Scientist: The surface this antibody Fv covers is a mostly helical patch, with a short loop, on a DUF4939 domain-containing protein from Cyprinoidei.

The target sequence is: MARPASFSGEAALCSGFLLQCSLYLEMQPHLFVTDRAKVSFIISLLSGRALQWAEALWTAQSPQIHSLEGFVKHFREVFGQSTTE

The starting design is: VH: EVQLVESGGGVVQPGRSLRLSCAASEFTFSDYNMHWVRQAPGKGLEWVALIWDIGDKKYYADSVKGRFTISRDNSKNTLYLQMNSLRAEDTAVYYCARLVYFSPEYEENRDVWGQGTTVTVSS VL: EIVMTQSPAFMSATPGDKVNISCKASQDVLLLVNWYQQKPGEAAIFIIQESKILAPGISPRFSGSGYGTDFTLTINNIESEDAAYYFCLQIFSSKWTFGGGTKVEIK

The two are predicted to dock like this:
């Protein structure tokens, strides 16, 4: 299966990006056994401001990077529901 | 109780060097990224530098880059700041800090600041 | 380097007032702004994480909001012990930067 396209932080692309990641992870369950591995995979697809956000979480030693559910929830809060209207 | 104790401050002339130390106790020092933050007399806070837990990444404020070097010795639970080519505007109280995300599940994982050590750079 | 501009630099308030402190980033920092309180002669303490999350032990009279470049710290029903310097901090980039601070005095 082709690797999902990278994500740089555009709100309109957030839901589609996460869906593609979810499908990719589900098709290869033996490669992605832990939440840490799944979160690391998603981070590996980030670029631009989205990657800067992930680095900020590592720098501040956020526990969110160790839980897929927590990471995805915060990812959507940061990028998916942008209210910069 | 988690503690950070800075030392090595003093009065020096412009162009000289000082080395600050910060002794950490009551937590696993090697698990945490560490920061230096300074505050000039009567002024606000200024972030100075950051070093990752194993020392593999270091970041500096533009005002000190090229003159200051952050380092750590995890076997001695000690953080360092080497300050070269000191200028009058470097006069401040320097704080060693462990700055982390708040997590309600891990309340011990909180910000910790030292008491500060004073650096005065004067002609 | 990301510049954080706070306003006002100074304000005076009467007990019971609602106070707003503004912090503007020179570029988009998402929600990655923390707020600190520093009382005279004391170390700074953490009060707000990620724009809006209240730190443990901090009065619910404090709240925060903002995303992108414009951030606000709000103190409802201000009390005399709230007299302090308040600082925003962006943690979006690896080079963290504080705002210039806002001194709040209580009449």
């Amino acid at each position: 299966m082709a690797r999902p396209a990278s994500f740089s932080g555009e709100a309109a692309l957030c839901s589609g990006f996460l869906l593609q990641c979810s499908l990719y992870l589900e098709m290869q369950p033996h490669l992605f056994v832990t939440d840490r591995a799944k979160v690391s995979f998603i981070i590996s697809l980030l670029s631009g401001r989205a990657l800067q956000w992930a680095e900020a979480l590592w720098t501040a030693q956020s526990p969110q990077i160790h839980s897929l559910e927590g990471f995805v929830k915060h990812f959507r809060e940061v990028f998916g529901q942008s209210t910069t209207e | 109780e988690v503690q950070l104790v800075e030392s090595g401050g003093g009065v020096v002339q412009p162009g000289r060097s000082l080395r600050l130390s910060c002794a950490a106790s009551e937590f696993t020092f090697s698990d945490y990224n560490m920061h230096w933050v300074r505050q000039a007399p009567g002024k606000g806070l200024e972030w100075v530098a950051l070093i990752w837990d194993i020392g593999d990444k270091k970041y500096y404020a533009d005002s000190v880059k090229g003159r200051f070097t952050i380092s750590r010795d995890n076997s001695k639970n000690t953080l360092y700041l080497q300050m070269n080519s000191l200028r009058a505007e470097d006069t401040a109280v320097y704080y060693c800090a462990r700055l982390v995300y708040f997590s309600p599940e891990y309340e011990e994982n909180r910000d910790v600041w030292g008491q500060g050590t004073t650096v005065t750079v004067s002609s | 380097e990301i510049v954080m501009t706070q306003s006002p630099a100074f304000m005076s308030a009467t007990p019971g007032d609602k106070v707003n402190i503004s912090c503007k980033a020179s570029q988009d920092v998402l929600l990655l702004v923390n707020w600190y309180q520093q009382k005279p002669g004391e170390a700074a303490i953490f009060i707000i994480q990620e724009s809006k999350i209240l730190a443990p032990g901090i009065s619910p009279r404090f709240s925060g909001s903002g995303y992108g470049t414009d951030f606000t710290l709000t103190i409802n029903n201000i009390e005399s012990e709230d007299a302090a310097y308040y600082f925003c901090l962006q943690i979006f980039s690896s080079k963290w930067t504080f705002g210039g601070g806002t001194k709040v005095e209580i009449k």

How do they meet?

Colleague: Every structure and outcome here is a computational prediction, untested by experiment. Numbering runs sequentially along each chain, and residues without a chain label are the target's. The heavy chain covers Leu57 through Pro63, including the loop residues Gln61 and Ser62. The light chain lies against Arg49, Gln52, Trp53, Val78 and Phe79, all in helices.

Scientist: What happens with heavy-chain Y101L/light-chain F92L?

Colleague: The modelled interaction gets stronger, and this variant becomes the parent sequence for further mutations. In CDR-H3, leucine keeps the tyrosine's backbone hydrogen bond with Ala60 and its packing against Ala60 and Ser62, but gives up Leu57. In CDR-L3, leucine still touches Gln52 but no longer reaches Arg49. Smaller side chains may fit more easily, though neither mutation can be credited alone.

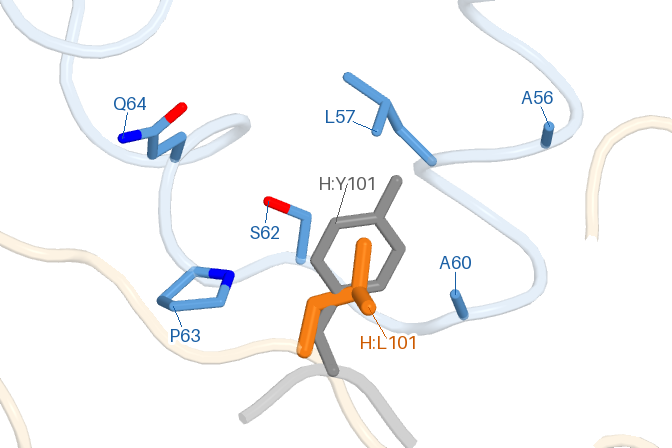
Heavy-chain Y101L near Leu57, Ala60 and Ser62, with the old side chain gray, the new one orange and target residues blue. Only one of the repeated predictions is pictured each time, with dashes for its possible hydrogen bonds; the discussion ignores those that don't recur across predictions.

Scientist: And heavy-chain L99P?

Colleague: That variant is far less likely to bind, by the model. Leucine and proline both only graze Ala60, so contacts don't explain it. Proline restricts the backbone and lacks an amide hydrogen, which could distort CDR-H3.

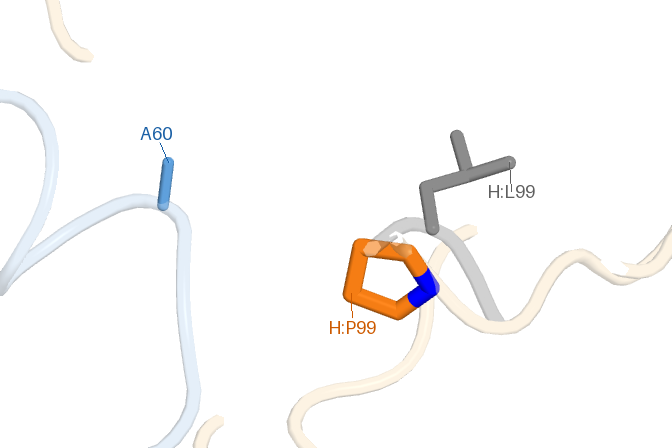
Heavy-chain L99P beside Ala60, with the old binder laid onto the new pose.

Scientist: What about light-chain L30F?

Colleague: Binding becomes more likely, by the model, and the mutation joins the parent sequence. This CDR-L1 leucine rests against Trp53, Val78 and Phe79, and phenylalanine keeps them while adding Arg49. A broad ring plausibly covers this hydrophobic patch better and can lie along an arginine. Elsewhere, light-chain Leu31 shifts from Val78 to Glu77, light-chain Lys52 gains a salt bridge with Glu77, and heavy-chain Tyr106 meets Pro63.

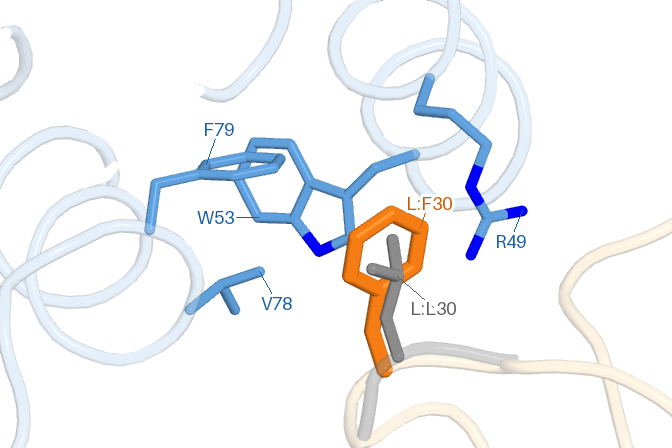
Light-chain L30F among Arg49, Trp53, Val78 and Phe79.

Scientist: How does heavy-chain D31H/light-chain L31G fare?

Colleague: It strengthens the modelled interaction, so both mutations are carried forward. In CDR-H1, histidine makes the same backbone hydrogen bond to Gln61 as aspartate. In CDR-L1, glycine gives up the leucine's contact with Glu77. Heavy-chain Tyr106 also leaves Pro63, light-chain Leu32 loosens from Trp53, and light-chain Glu50 loses a hydrogen bond to His74. These losses don't account for a gain. Glycine might relax its loop, or removing the aspartate's charge might help, but the effects aren't separated.

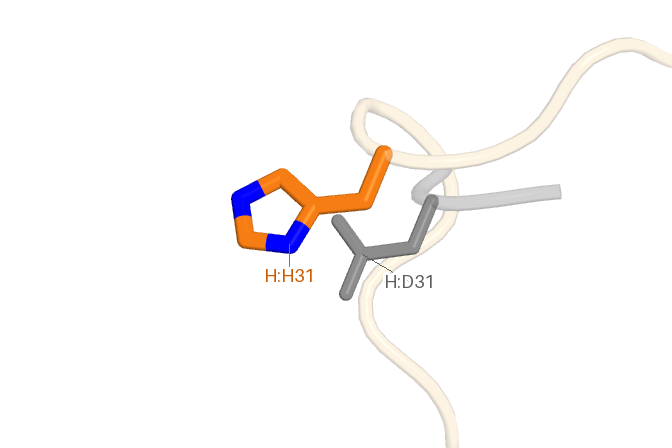
Heavy-chain D31H, with no target residue close enough to be drawn.

Scientist: What does heavy-chain N33L do?

Colleague: The modelled interaction gets much weaker. This CDR-H1 asparagine hydrogen-bonds through its side chain to the backbone of Thr59, and also holds Gln61 through packing and a backbone hydrogen bond. Leucine keeps the Gln61 contacts but can only lean against Thr59, probably leaving a polar backbone group without a partner. Heavy-chain His31 loses its bond to Gln61 too.

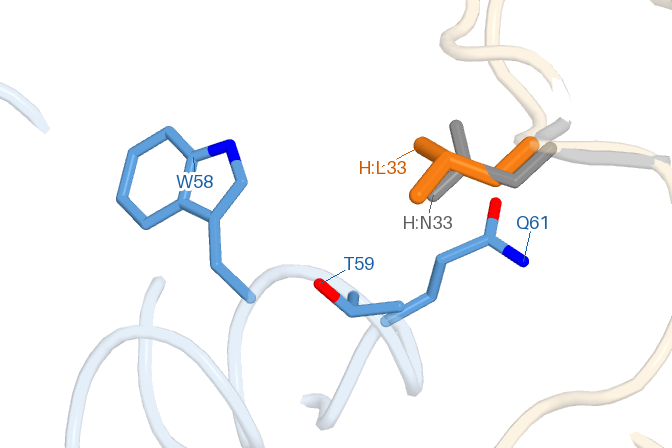
Heavy-chain N33L next to Trp58, Thr59 and Gln61.

Scientist: And heavy-chain N33Q/L99F?

Colleague: By the model, it is much less likely to bind. No reliable placement emerges for this variant, so its contacts are unknown. Glutamine lengthens the amide side chain that bonds to Thr59, and phenylalanine adds bulk where leucine skims Ala60. Either could spoil the fit.

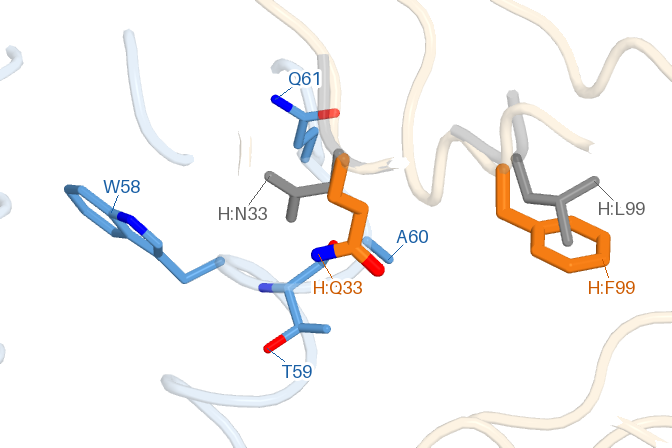
Heavy-chain N33Q/L99F laid onto the earlier design's pose, near Thr59, Ala60 and Gln61.

Scientist: What comes of heavy-chain Y32H?

Colleague: A weaker modelled interaction. The CDR-H1 tyrosine hardly meets Gln61, whereas histidine hydrogen-bonds to it, so the contacts alone don't explain the decline. Perhaps the new bond fails to repay the cost of taking polar groups out of water, or tyrosine supports the loop better.

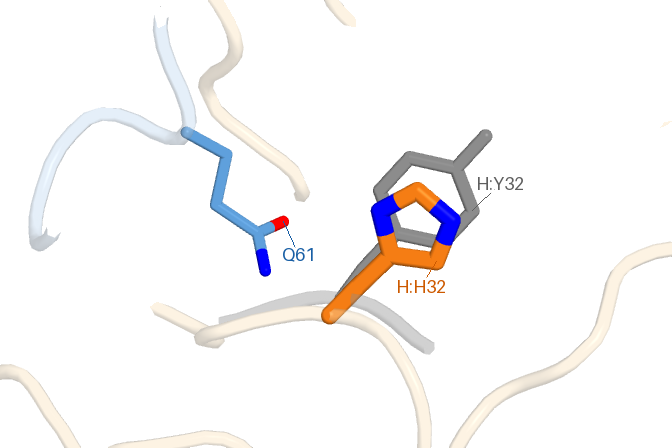
Heavy-chain Y32H beside Gln61.

Scientist: How about light-chain L92V?

Colleague: The model makes this variant less likely to bind. Valine touches Gln52 as leucine does, and light-chain Phe30 now reaches Gln52 as well. No lost contact explains it, but valine is shorter and branches nearer the backbone, so it may fill the space less well.

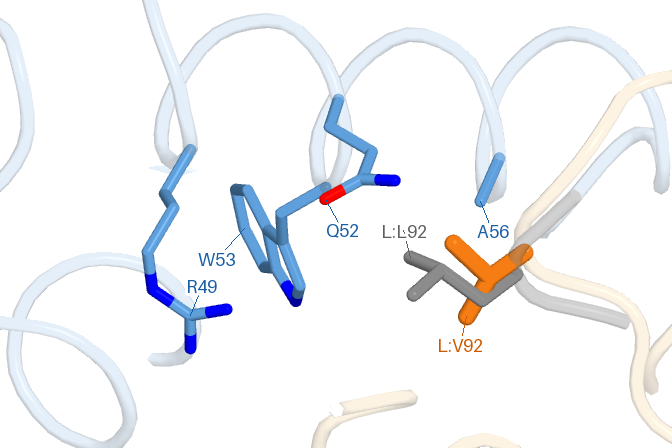
Light-chain L92V with Arg49, Gln52, Trp53 and Ala56.

Scientist: What is the result of heavy-chain N33S?

Colleague: The modelled interaction weakens sharply. Serine still hydrogen-bonds to the Thr59 backbone and bonds to Gln61, and light-chain Glu50 regains its bond to His74. However, the asparagine's packing and backbone hydrogen bond with Gln61 are gone. Polarity alone seems insufficient here, and asparagine's length and shape probably matter too.

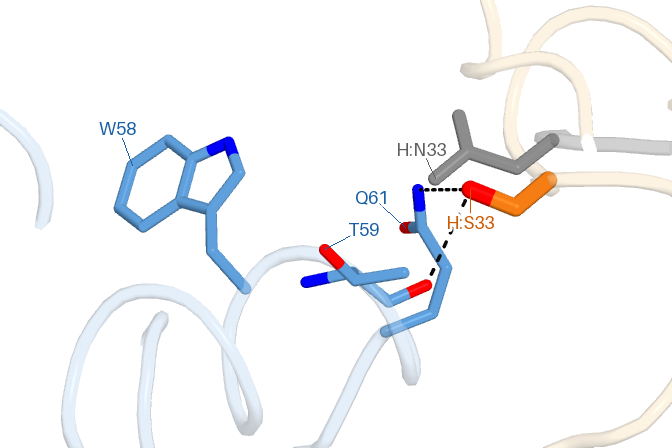
Heavy-chain N33S near Trp58, Thr59 and Gln61.

Scientist: And heavy-chain L101F/S103M?

Colleague: Binding is far less likely, by the model. Phenylalanine spreads over Leu57, Ala60, Ser62 and Pro63, but lacks the leucine's backbone hydrogen bond with Ala60. Methionine touches Pro63 as serine does, while heavy-chain Val100 loses its packing against Gln61. The added bulk may displace the CDR-H3 backbone. Still, the starting tyrosine makes that Ala60 bond, so a ring alone need not break it.

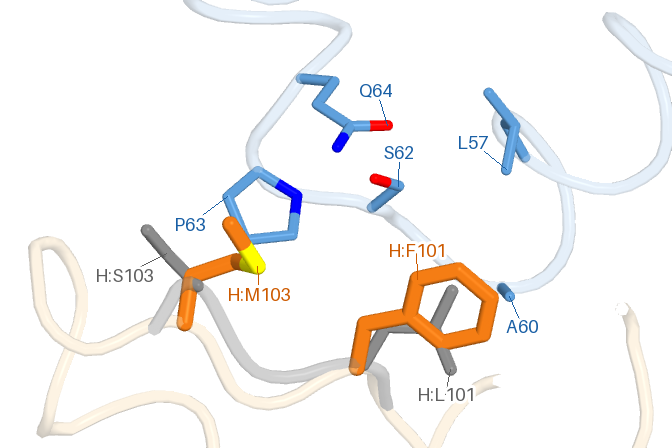
Heavy-chain L101F/S103M near Leu57, Ala60, Ser62 and Pro63.

Scientist: What about light-chain F30L/L92V?

Colleague: This pair greatly weakens the modelled interaction. Where phenylalanine covers Arg49, Trp53, Val78 and Phe79, the CDR-L1 leucine meets only Gln52, and the CDR-L3 valine trades Gln52 for a faint touch on Ala56. Light-chain Asp28 loses its packing and backbone hydrogen bond with Arg49, and heavy-chain Val100 comes off Gln61. CDR-L1 appears to slip from the hydrophobic patch.

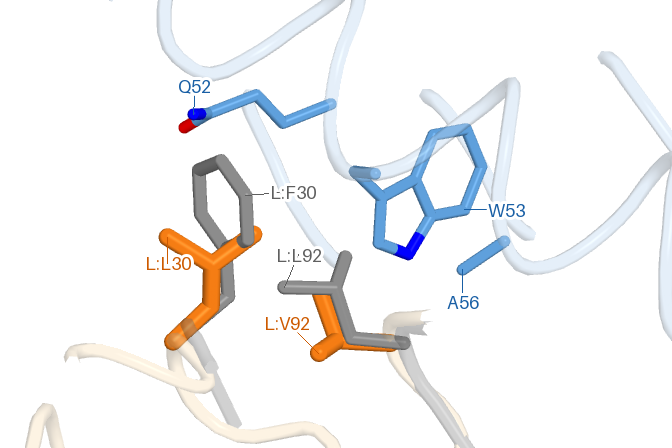
Light-chain F30L/L92V near Gln52, Trp53 and Ala56, with the old binder laid onto the new pose.

Scientist: And light-chain F30L by itself?

Colleague: It is much less likely to bind than the parent sequence, by the model. Leucine retains only Trp53, and light-chain Asp28 again loses those Arg49 contacts. Light-chain Leu32 returns to Trp53 and light-chain Glu50 to His74, without making up the difference. This isolates the ring's value. Leucine reaches Val78 and Phe79 in the starting design, so the intervening mutations may have made the loop more dependent on phenylalanine.

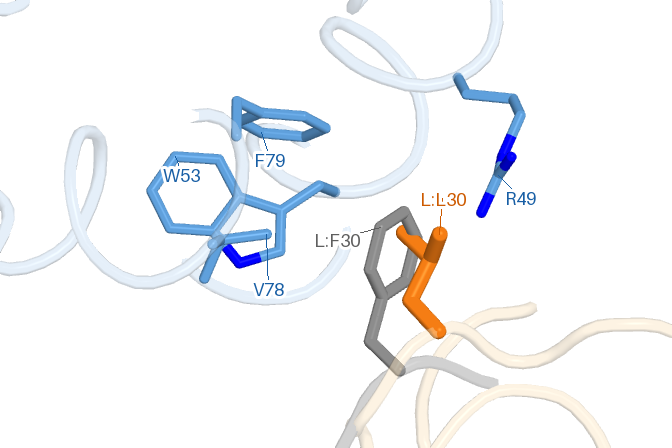
Light-chain F30L among Arg49, Trp53, Val78 and Phe79.

Scientist: How does light-chain L92W turn out?

Colleague: The modelled interaction becomes far weaker. Tryptophan extends beyond Gln52 to Arg49 and Trp53, but light-chain Phe30 loses Trp53, and light-chain Asp28 loses its packing and backbone bond with Arg49. The large ring seems to compete with CDR-L1 for the same surface.

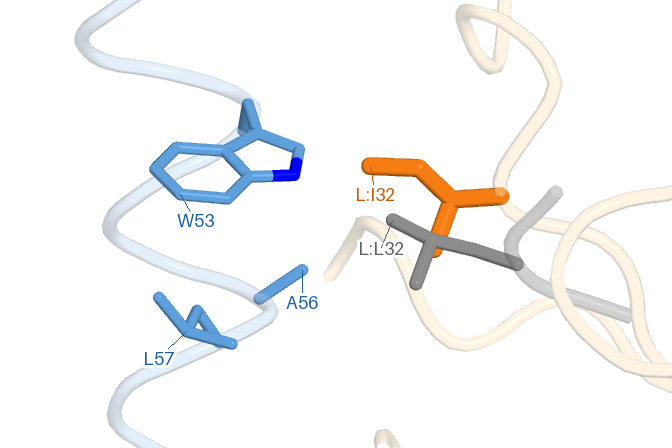
Light-chain L32I near Trp53, Ala56 and Leu57.

Scientist: What happens with heavy-chain S103Q/light-chain L32I?

Colleague: The model rates it far less likely to bind. In the parent sequence, the CDR-H3 serine sits against Pro63, and the CDR-L1 leucine brushes Trp53, Ala56 and Leu57. The variant has no dependable predicted arrangement, so I can't tell whether glutamine's length or isoleucine's branching is responsible.

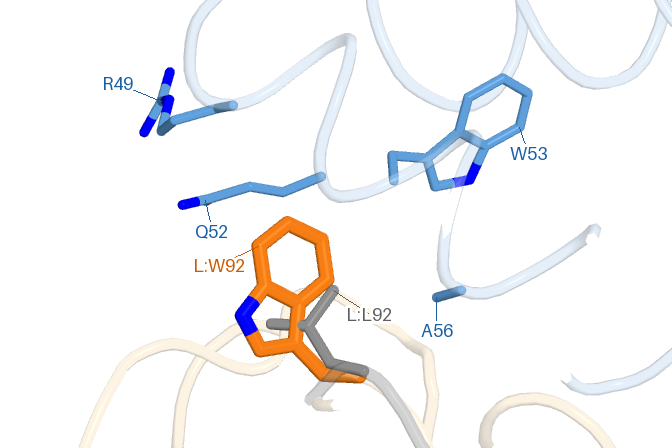
Light-chain L92W with Arg49, Gln52, Trp53 and Ala56.

Scientist: And light-chain F30L/L92F?

Colleague: That gives a much weaker modelled interaction. The CDR-L1 leucine touches Arg49, Gln52 and Trp53 but misses Val78 and Phe79, while the CDR-L3 phenylalanine only skims Gln52 and Ala56. Light-chain Leu32 regains Trp53, and light-chain Glu50 regains His74. Light-chain F30L is very costly alone, and a ring in CDR-L3 does not rescue it.

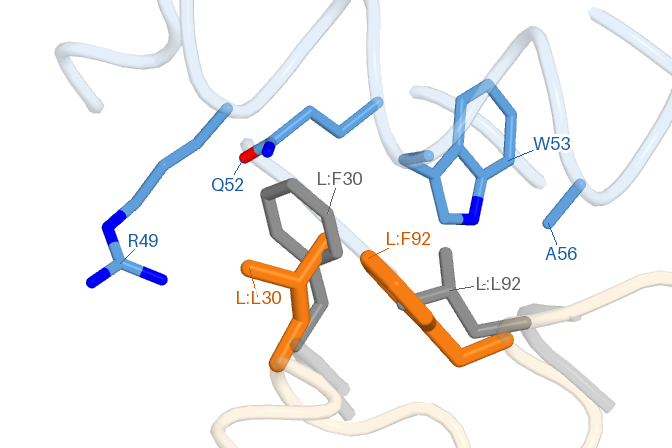
Light-chain F30L/L92F near Arg49, Gln52, Trp53 and Ala56, with the old binder laid onto the new pose.

Scientist: Which design comes out best overall?

Colleague: The one carrying heavy-chain D31H/Y101L and light-chain L30F/L31G/F92L. By the model, it is far more likely to bind than the starting design, with moderate confidence in the predicted interface.

Its sequence is: VH: EVQLVESGGGVVQPGRSLRLSCAASEFTFSHYNMHWVRQAPGKGLEWVALIWDIGDKKYYADSVKGRFTISRDNSKNTLYLQMNSLRAEDTAVYYCARLVLFSPEYEENRDVWGQGTTVTVSS VL: EIVMTQSPAFMSATPGDKVNISCKASQDVFGLVNWYQQKPGEAAIFIIQESKILAPGISPRFSGSGYGTDFTLTINNIESEDAAYYFCLQILSSKWTFGGGTKVEIK

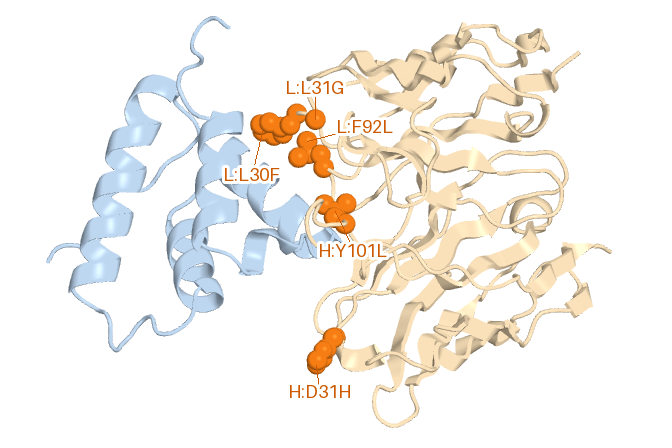
The whole final complex, with the target pale blue, the binder pale orange and side chains that differ from the start as orange spheres.

Scientist: So what does this target want from a binder?

Colleague: The predictions favor an aromatic ring, light-chain Phe30, across Arg49, Trp53, Val78 and Phe79, with light-chain Asp28 forming a salt bridge and backbone hydrogen bond to Arg49. Beside Gln52, they prefer medium-sized light-chain Leu92 to valine or tryptophan.

Around the target's loop, they favor the short amide of heavy-chain Asn33 at Thr59 and Gln61, and a backbone hydrogen bond from heavy-chain Leu101 to Ala60. Heavy-chain Leu50 and heavy-chain Trp52 add packing on Thr59 and Trp58, and light-chain Trp96 on Ala60, though no variant tests them.

The predictions argue against proline at heavy-chain position 99, histidine at heavy-chain position 32, and enlarging heavy-chain positions 101 and 103 together. They also warn against side chains that gain contacts while displacing those of their neighbors.